# Reading the interface between a minibinder and a HigB toxin

The starting design is a helical minibinder of 90 residues, modelled against a HigB family toxin from a type II toxin-antitoxin system.

Target sequence: MHIVTEKHLNGASEQYSEAAKEVAAWRKIAKAARWRNFLEVRQVFKDADDVGGYVIFNIRQNRYRLITIIHYSREKDGRSTEGHIYIRSFLTHKQYDNRANWDRGVPR

Starting design: NMKKEKLLKELKKLAKVVEKEAEKVDILDPKFDAYLSLYMLFEQIIRYGYEIDEGFDEYVKKKEKKVEKELKKLPEFKKVFEKIVKEYFQ

Here is the predicted structure of the unmutated complex.
Amino acid sequence: MHIVTEKHLNGASEQYSEAAKEVAAWRKIAKAARWRNFLEVRQVFKDADDVGGYVIFNIRQNRYRLITIIHYSREKDGRSTEGHIYIRSFLTHKQYDNRANWDRGVPR
Amino acid sequence: NMKKEKLLKELKKLAKVVEKEAEKVDILDPKFDAYLSLYMLFEQIIRYGYEIDEGFDEYVKKKEKKVEKELKKLPEFKKVFEKIVKEYFQ
């Protein structure tokens, strides 16, 4: 998957140093992946949620939330498109509880 | 189709520029949301260009309206985008 943007993940790691190792592990897995749907995401990240057009990952158990929008990889008639993961927010659990902190709308 | 290939190539270049500019703003900045929305629209045009031939021109016209709305927030990309689309429909 192509991550938009990896530098924002680096910023989260700098701000929340205890999350850095797990963010790096998530990044490595996500970059290597070609997820075609949410079920494939959950095969790897069993506690991931699909909420209102967002895909939400838990980091450091439930301490942090990585908020994304995923445009899945597609293959049709020998044509292939790379999947994209859009980084929307990286929040503490407390910040995530206020939906206004992360739900700024999903572009269509 | 040589015109379609050029459109997709030029949109990929522009999407990379948009991504690089997005990296410079804070993830909580409303301007970051505008960069992501613009990138997503370009990515959708590029994806659709690989998946379909018939109906693609109508798809581009529909998406152009949405792109122009985001370009009001990010006017620095307006001229480049409009040139790319104009050359496609010439």
């Amino acid at each position: 998957m192509h991550i938009v943007t990896e530098k924002h993940l680096n910023g989260a790691s700098e701000q929340y140093s205890e999350a850095a190792k797990e963010v790096a592990a998530w990044r490595k897995i996500a970059k290597a992946a070609r997820w075609r749907n949410f079920l494939e995401v959950r095969q790897v990240f069993k506690d991931a949620d699909d909420v209102g057009g967002y895909v939400i990952f838990n980091i450091r158990q439930n301490r942090y939330r990585l908020i994304t929008i995923i445009h899945y990889s597609r293959e049709k008639d020998g044509r292939s498109t790379e999947g994209h993961i859009y980084i929307r927010s990286f929040l503490t659990h407390k910040q995530y509880d206020n939906r206004a902190n992360w739900d700024r709308g999903v572009p269509r | 189709n040589m015109k379609k290939e050029k459109l997709l190539k030029e949109l990929k270049k522009l999407a990379k520029v948009v991504e690089k500019e997005a990296e410079k703003v804070d993830i909580l900045d409303p301007k970051f949301d505008a960069y992501l929305s613009l990138y997503m629209l370009f990515e959708q045009i590029i994806r659709y260009g690989y998946e379909i031939d018939e109906g693609f021109d109508e798809y581009v016209k529909k998406k152009e309206k949405k792109v122009e709305k985001e370009l009001k927030k990010l006017p620095e990309f307006k001229k480049v985008f409009e040139k790319i689309v104009k050359e496609y429909f010439q």

The binder's second helix supplies most of the interface. Its L36, Y39 and M40 lie against the target's strands around Y86, while its E43 hydrogen bonds to the target's H71 and Y86. Toward one end of this helix, binder D33 forms salt bridges with target R88 and R104. Toward the other, binder R47 and E51 meet R74 in a target loop. The first helix and the loop after it reach the target's N-terminal region, and the third helix touches the target's last residue, R108.

Every structure here, and every verdict on whether binding rises, falls or stays level, comes from computation rather than measurement. Each step makes substitutions in the binder and compares the result with the baseline, the best design so far.

## Step 1: Y50F and E51V

Computed against the starting design, Y50F and E51V together are positive for binding. Both sit in the second helix. Y50 only grazes the target's R79, whereas F50, lacking the hydroxyl, settles against target loop residues E75, R79, S80 and T81. V51 gives up the salt bridge to target R74 but packs against R74 and K76, with a backbone hydrogen bond to K76. Binder Y39 also gains a hydrogen bond to target H84.

A closer fit to the loop seems to outweigh the lost charge pair, though this step cannot divide the credit. Both substitutions enter the baseline.

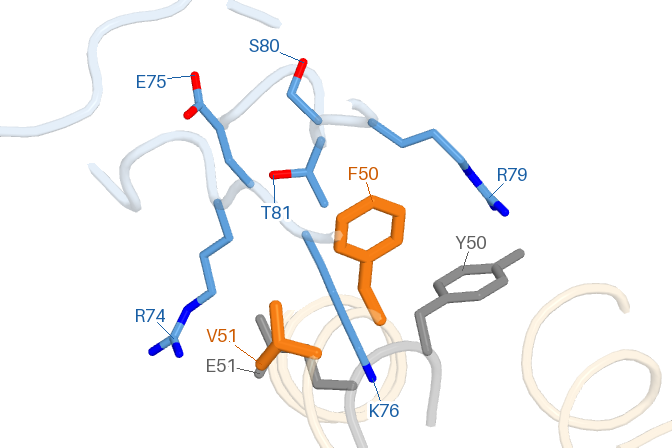
Y50F and E51V beside target R74, E75, K76 and R79 to T81, with old side chains in gray, new ones in orange and target residues in blue. The close-ups each come from a single predicted structure, whose polar contacts are dashed; a bond that most other predictions lack is treated as absent in the text.

## Step 2: I27W

In this binder, I27W is predicted to reduce binding sharply. I27, in the loop after the first helix, rests on the target's H8 and I87, and its backbone hydrogen bonds to target R104. Tryptophan reaches further, to target S89 and F90, but that hydrogen bond disappears, as do the binder's L36 contact with R88 and Y39 bond to H84. The bulky ring may shift the surrounding interface. I27 stays.

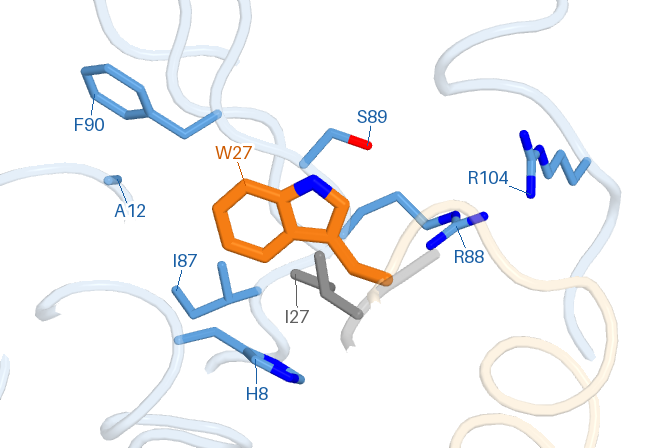
I27W near target H8, I87, S89, F90 and R104.

## Step 3: D33A and E43R

Should D33A and E43R be adopted, the target is expected to be held far more weakly. Alanine at 33 loses the salt bridges to target R88 and R104. Arginine at 43 hydrogen bonds to target H84 but loses glutamate's bonds to H71 and Y86. Both changes remove negative charge opposite an arginine-rich surface, so either could be costly. Neither is kept.

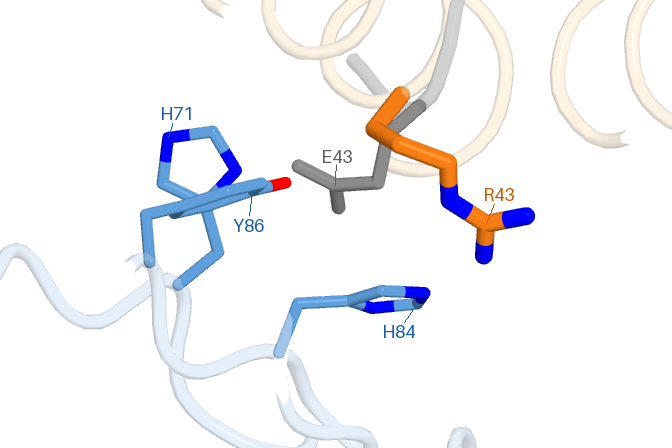
E43R with target H71, H84 and Y86.

## Step 4: L36F and R47L

Predicted affinity with L36F and R47L shows a steep decline from the baseline. Phenylalanine at 36 keeps target Y86 and R88 but trades V4 for I69 and P107. Leucine at 47 still touches target R74, yet cannot make arginine's hydrogen bond to the backbone of Y72. Binder E43 also loses its bond to target H71. Crowding at 36 and lost polarity at 47 are both plausible causes, and the pair is dropped.

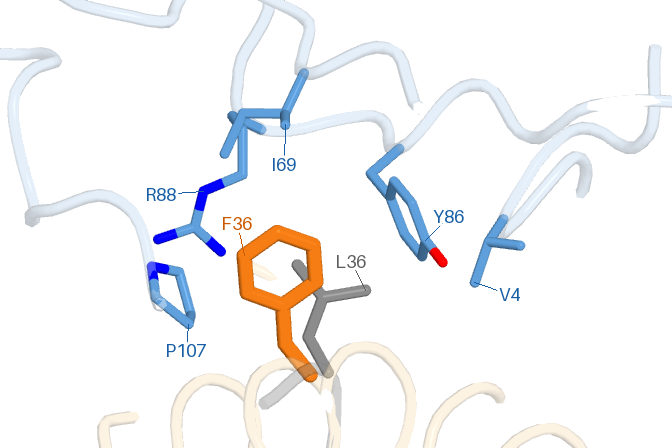
L36F among target V4, I69, Y86, R88 and P107.

## Step 5: F50P

Modelled binding with F50P worsens greatly. Proline makes no lasting contact with the target loop that phenylalanine covers, and neighbouring binder residue V51 lets go of target R74. Proline also lacks the backbone NH that helices rely on, so it may distort this segment as well. F50 remains.

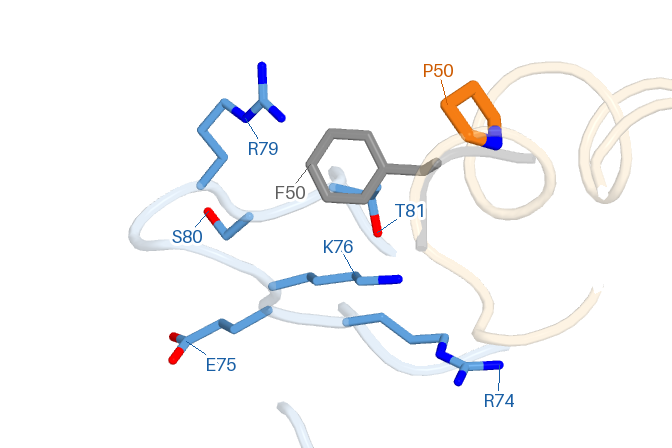
F50P facing target R74 to K76 and R79 to T81.

## Step 6: E43D

Set against the baseline, E43D computes as positive for binding. Aspartate keeps the negative charge on a side chain one carbon shorter. It preserves the hydrogen bonds to target H71 and Y86 and adds one to H84, while binder L41 comes into contact with target P107. The shorter reach appears to place the carboxylate better among these polar rings. D43 joins the baseline.

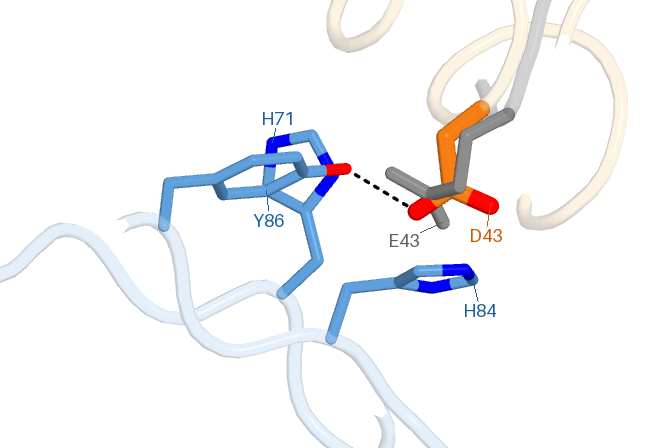
E43D with target H71, H84 and Y86.

## Step 7: F50I

F50I is predicted to reduce this binder's affinity severely. In the current baseline, F50 spans the target's R74, E75, K76, R79, S80 and T81. Isoleucine packs only on T81, with a backbone hydrogen bond to R79. Binder V51 switches its backbone bond from target K76 to R79, and binder K4 ends up near that same positive arginine. A branched side chain apparently cannot support the loop as a flat ring does, and the change is rejected.

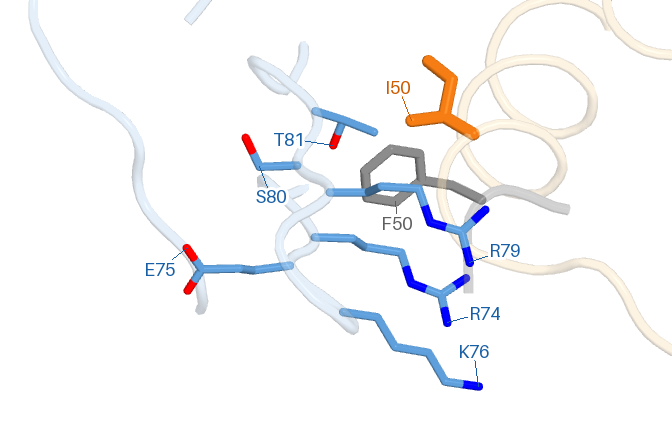
F50I beside the target loop, including R74, K76, R79 and T81.

## Step 8: F42I

With F42I, the target should be held about as tightly as before, by prediction. Although position 42 belongs to the second helix, neither residue there makes steady contact with the target. Binder D43 picks up some packing on target H71, to no evident benefit. The baseline keeps F42.

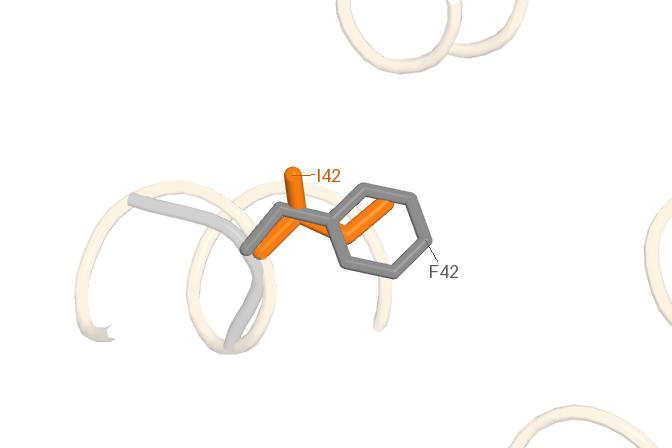
F42I, with no target residue close enough to be drawn.

## Step 9: D26T

The affinity computed for D26T shows no real departure from the baseline. Aspartate and threonine alike only brush the target's H8 from this binder loop, so the charge seems to matter little here. A new backbone hydrogen bond from binder R47 to target R74 does not tip the balance. D26 stays.

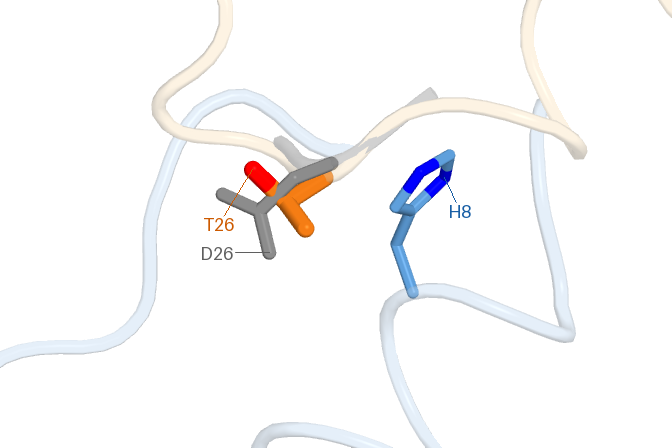
D26T next to target H8.

## Step 10: L36D

Predicted binding with L36D worsens drastically. Leucine nestles against the target's V4, Y86 and R88, but with aspartate the complex has no reliable arrangement, so no new contacts can be described. A likely reason is the cost of stripping water from a charged group in a greasy patch, even with an arginine nearby. L36 is retained.

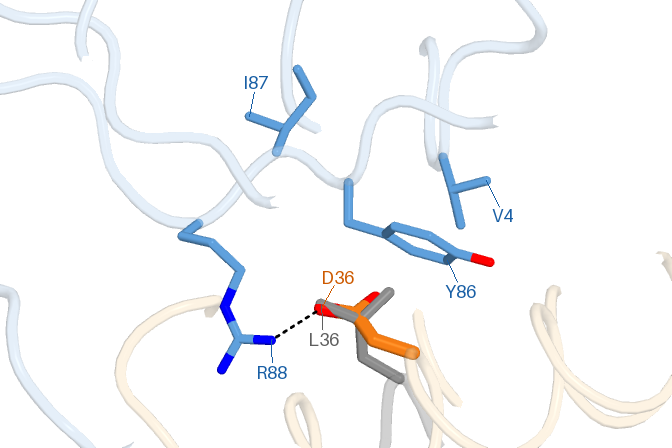
L36D near target V4, Y86, I87 and R88.

## Step 11: F50Q

Compared with the baseline, F50Q is computed to be strongly negative for binding. Of all the target loop residues that the ring touches, glutamine keeps only T81, and binder L41 loses target P107. The loop is polar, yet this flexible polar side chain finds no hydrogen bond in it to repay the lost packing. The substitution is discarded.

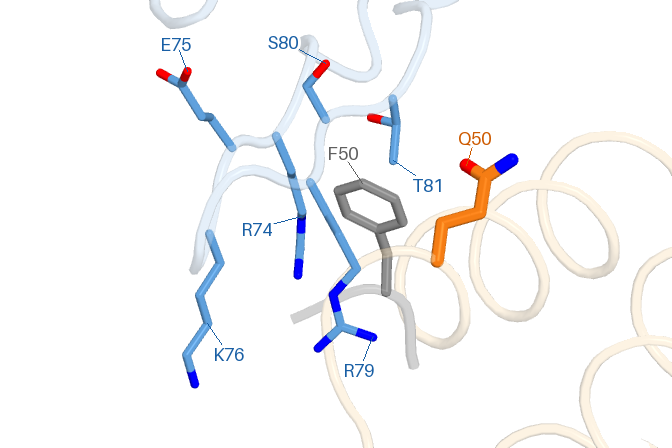
F50Q facing target R74 to K76 and R79 to T81.

## Step 12: R47Q

In this binder, R47Q is predicted to leave binding essentially unaltered. Arginine packs on target H71 and R74 and bonds to the backbone of Y72, at the price of sitting near R74's positive charge. Glutamine gives up both the contacts and the repulsion, and instead packs on and hydrogen bonds to target T81. These effects may roughly cancel. R47 stays.

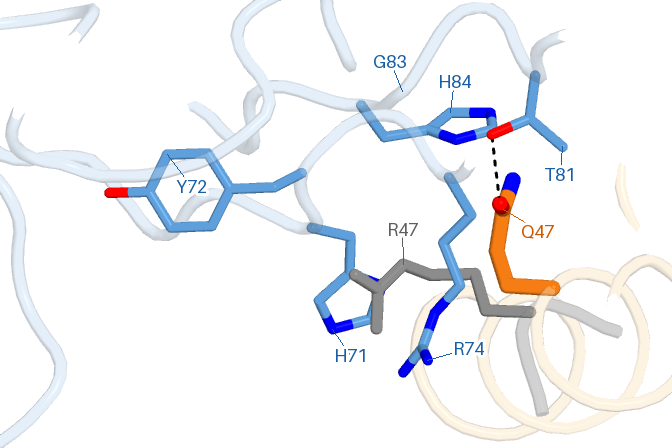
R47Q among target H71, Y72, R74 and T81.

## Step 13: F50L

Should leucine replace F50, the modelled hold on the target becomes much weaker. Leucine retains contact with target T81 and loses the rest of the loop. It is hydrophobic and well suited to helices, which suggests that those properties are not enough without the ring's broad face. F50 is kept.

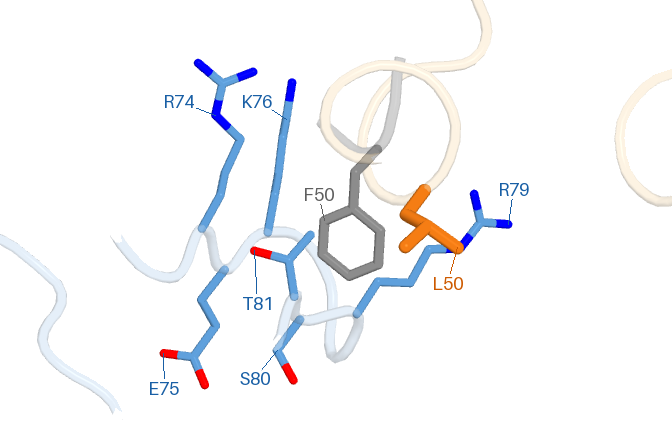
F50L beside the target loop, including R74, R79 and T81.

## Step 14: F50Y

Expected affinity with F50Y falls far below the baseline. Tyrosine, the starting residue, touches only target R79 and T81 where phenylalanine covers the loop broadly. The sole chemical difference is a hydroxyl, which may lack room or a bonding partner when the ring is fully seated. Because V51 is still present, this reversal isolates the value of phenylalanine in the current design, and F50 stays.

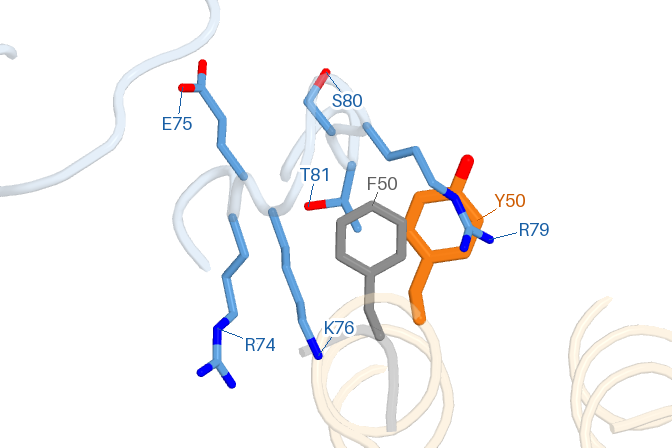
F50Y facing target R74 to K76 and R79 to T81.

## Step 15: S37I

Binding with S37I is predicted to worsen. Serine, on the second helix, is only just in reach of the target's P107. Isoleucine packs against that proline, but binder L41, one turn along, loses its own contact with it. The added bulk may simply displace an existing interaction. S37 remains.

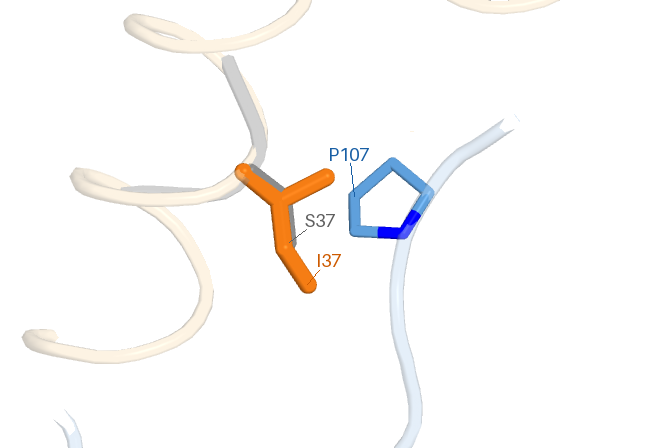
S37I next to target P107.

## Step 16: D43S and Y48A

Computed against the baseline, D43S with Y48A is heavily negative for binding. Serine merely skims target H84 and Y86, losing aspartate's hydrogen bonds to them and to H71. Alanine removes Y48's faint contact with target R74, and binder L41 again loses target P107. The missing hydrogen bonds are the likelier cause, but removing a large tyrosine could also matter. Neither is carried forward.

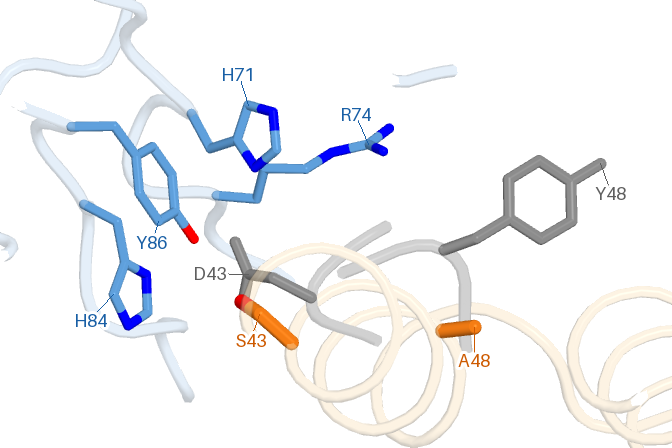
D43S and Y48A with target H71, R74, H84 and Y86.

## Step 17: Q44M

Q44M is predicted to boost binding. Glutamine at this second-helix position hydrogen bonds to the backbone of the target's P107. Methionine gives up that bond and lies against target H71, P107 and R108. Its flexible, nonpolar side chain seems to fill the space between the strand and the target's tail to greater advantage. M44 enters the baseline.

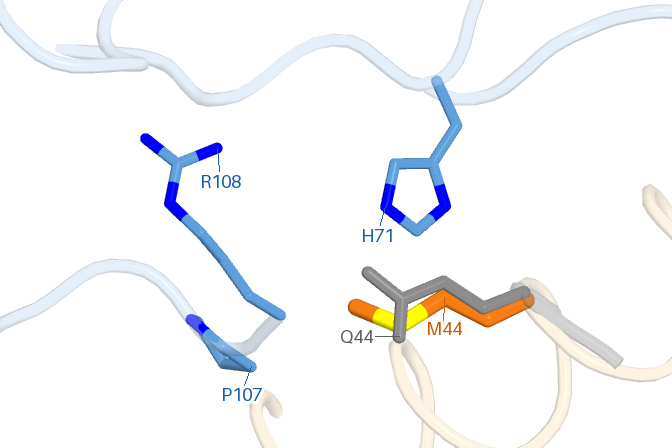
Q44M among target H71, P107 and R108.

## Step 18: L41F

If L41F is adopted, the target is expected to be held far more loosely. Leucine now only grazes target R108, and phenylalanine has no steady contact at all. Elsewhere, new contacts form with target V106, R88 and T81, but binder E19, L36 and M40 lose their packing on target V4, Y86 and P107, respectively. The ring may disturb how the binder sits, though its own contacts do not explain so large a drop. L41 stays.

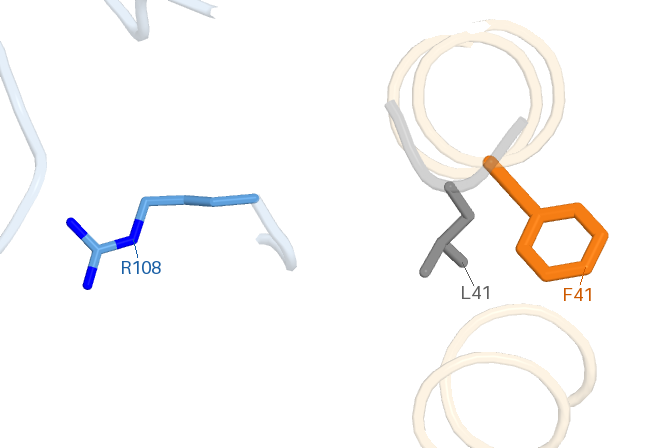
L41F near target R108.

## The final design

The best design carries E43D, Q44M, Y50F and E51V. It is predicted to bind far better than the start, with a confidently modelled interface.

Final sequence: NMKKEKLLKELKKLAKVVEKEAEKVDILDPKFDAYLSLYMLFDMIIRYGFVIDEGFDEYVKKKEKKVEKELKKLPEFKKVFEKIVKEYFQ

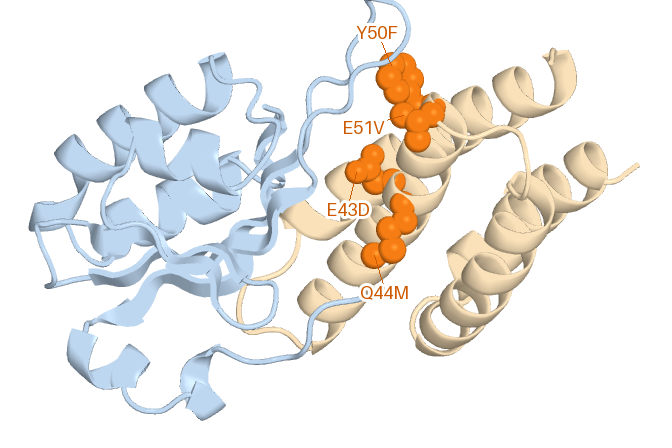
The final complex, with the target in pale blue, the binder in pale orange and the side chains that differ from the start as orange spheres.

## What this target wants

The predictions favor a binder whose second helix combines nonpolar packing with well-placed acids. Position 50 wants phenylalanine against the target loop from R74 to T81, with valine accompanying it at 51. Tyrosine, leucine, isoleucine, glutamine and proline all fall well short at 50. Position 43 prefers aspartate to glutamate for bonding with target H71, H84 and Y86, and position 44 prefers methionine to glutamine against H71, P107 and R108.

Around these, the models support keeping L36, Y39 and M40 on the target's strands, and I27 beside target H8. D33 is worth retaining opposite target R88 and R104, although it was only changed as part of a pair. There is some latitude for threonine at 26, isoleucine at 42 and glutamine at 47.

The predictions argue against a negative charge at 36 and against the bulkier residues tried at 27, 37 and 41. In each of those enlargements, new contacts come with the loss of established ones elsewhere, so a side chain is best judged by what happens to the whole interface.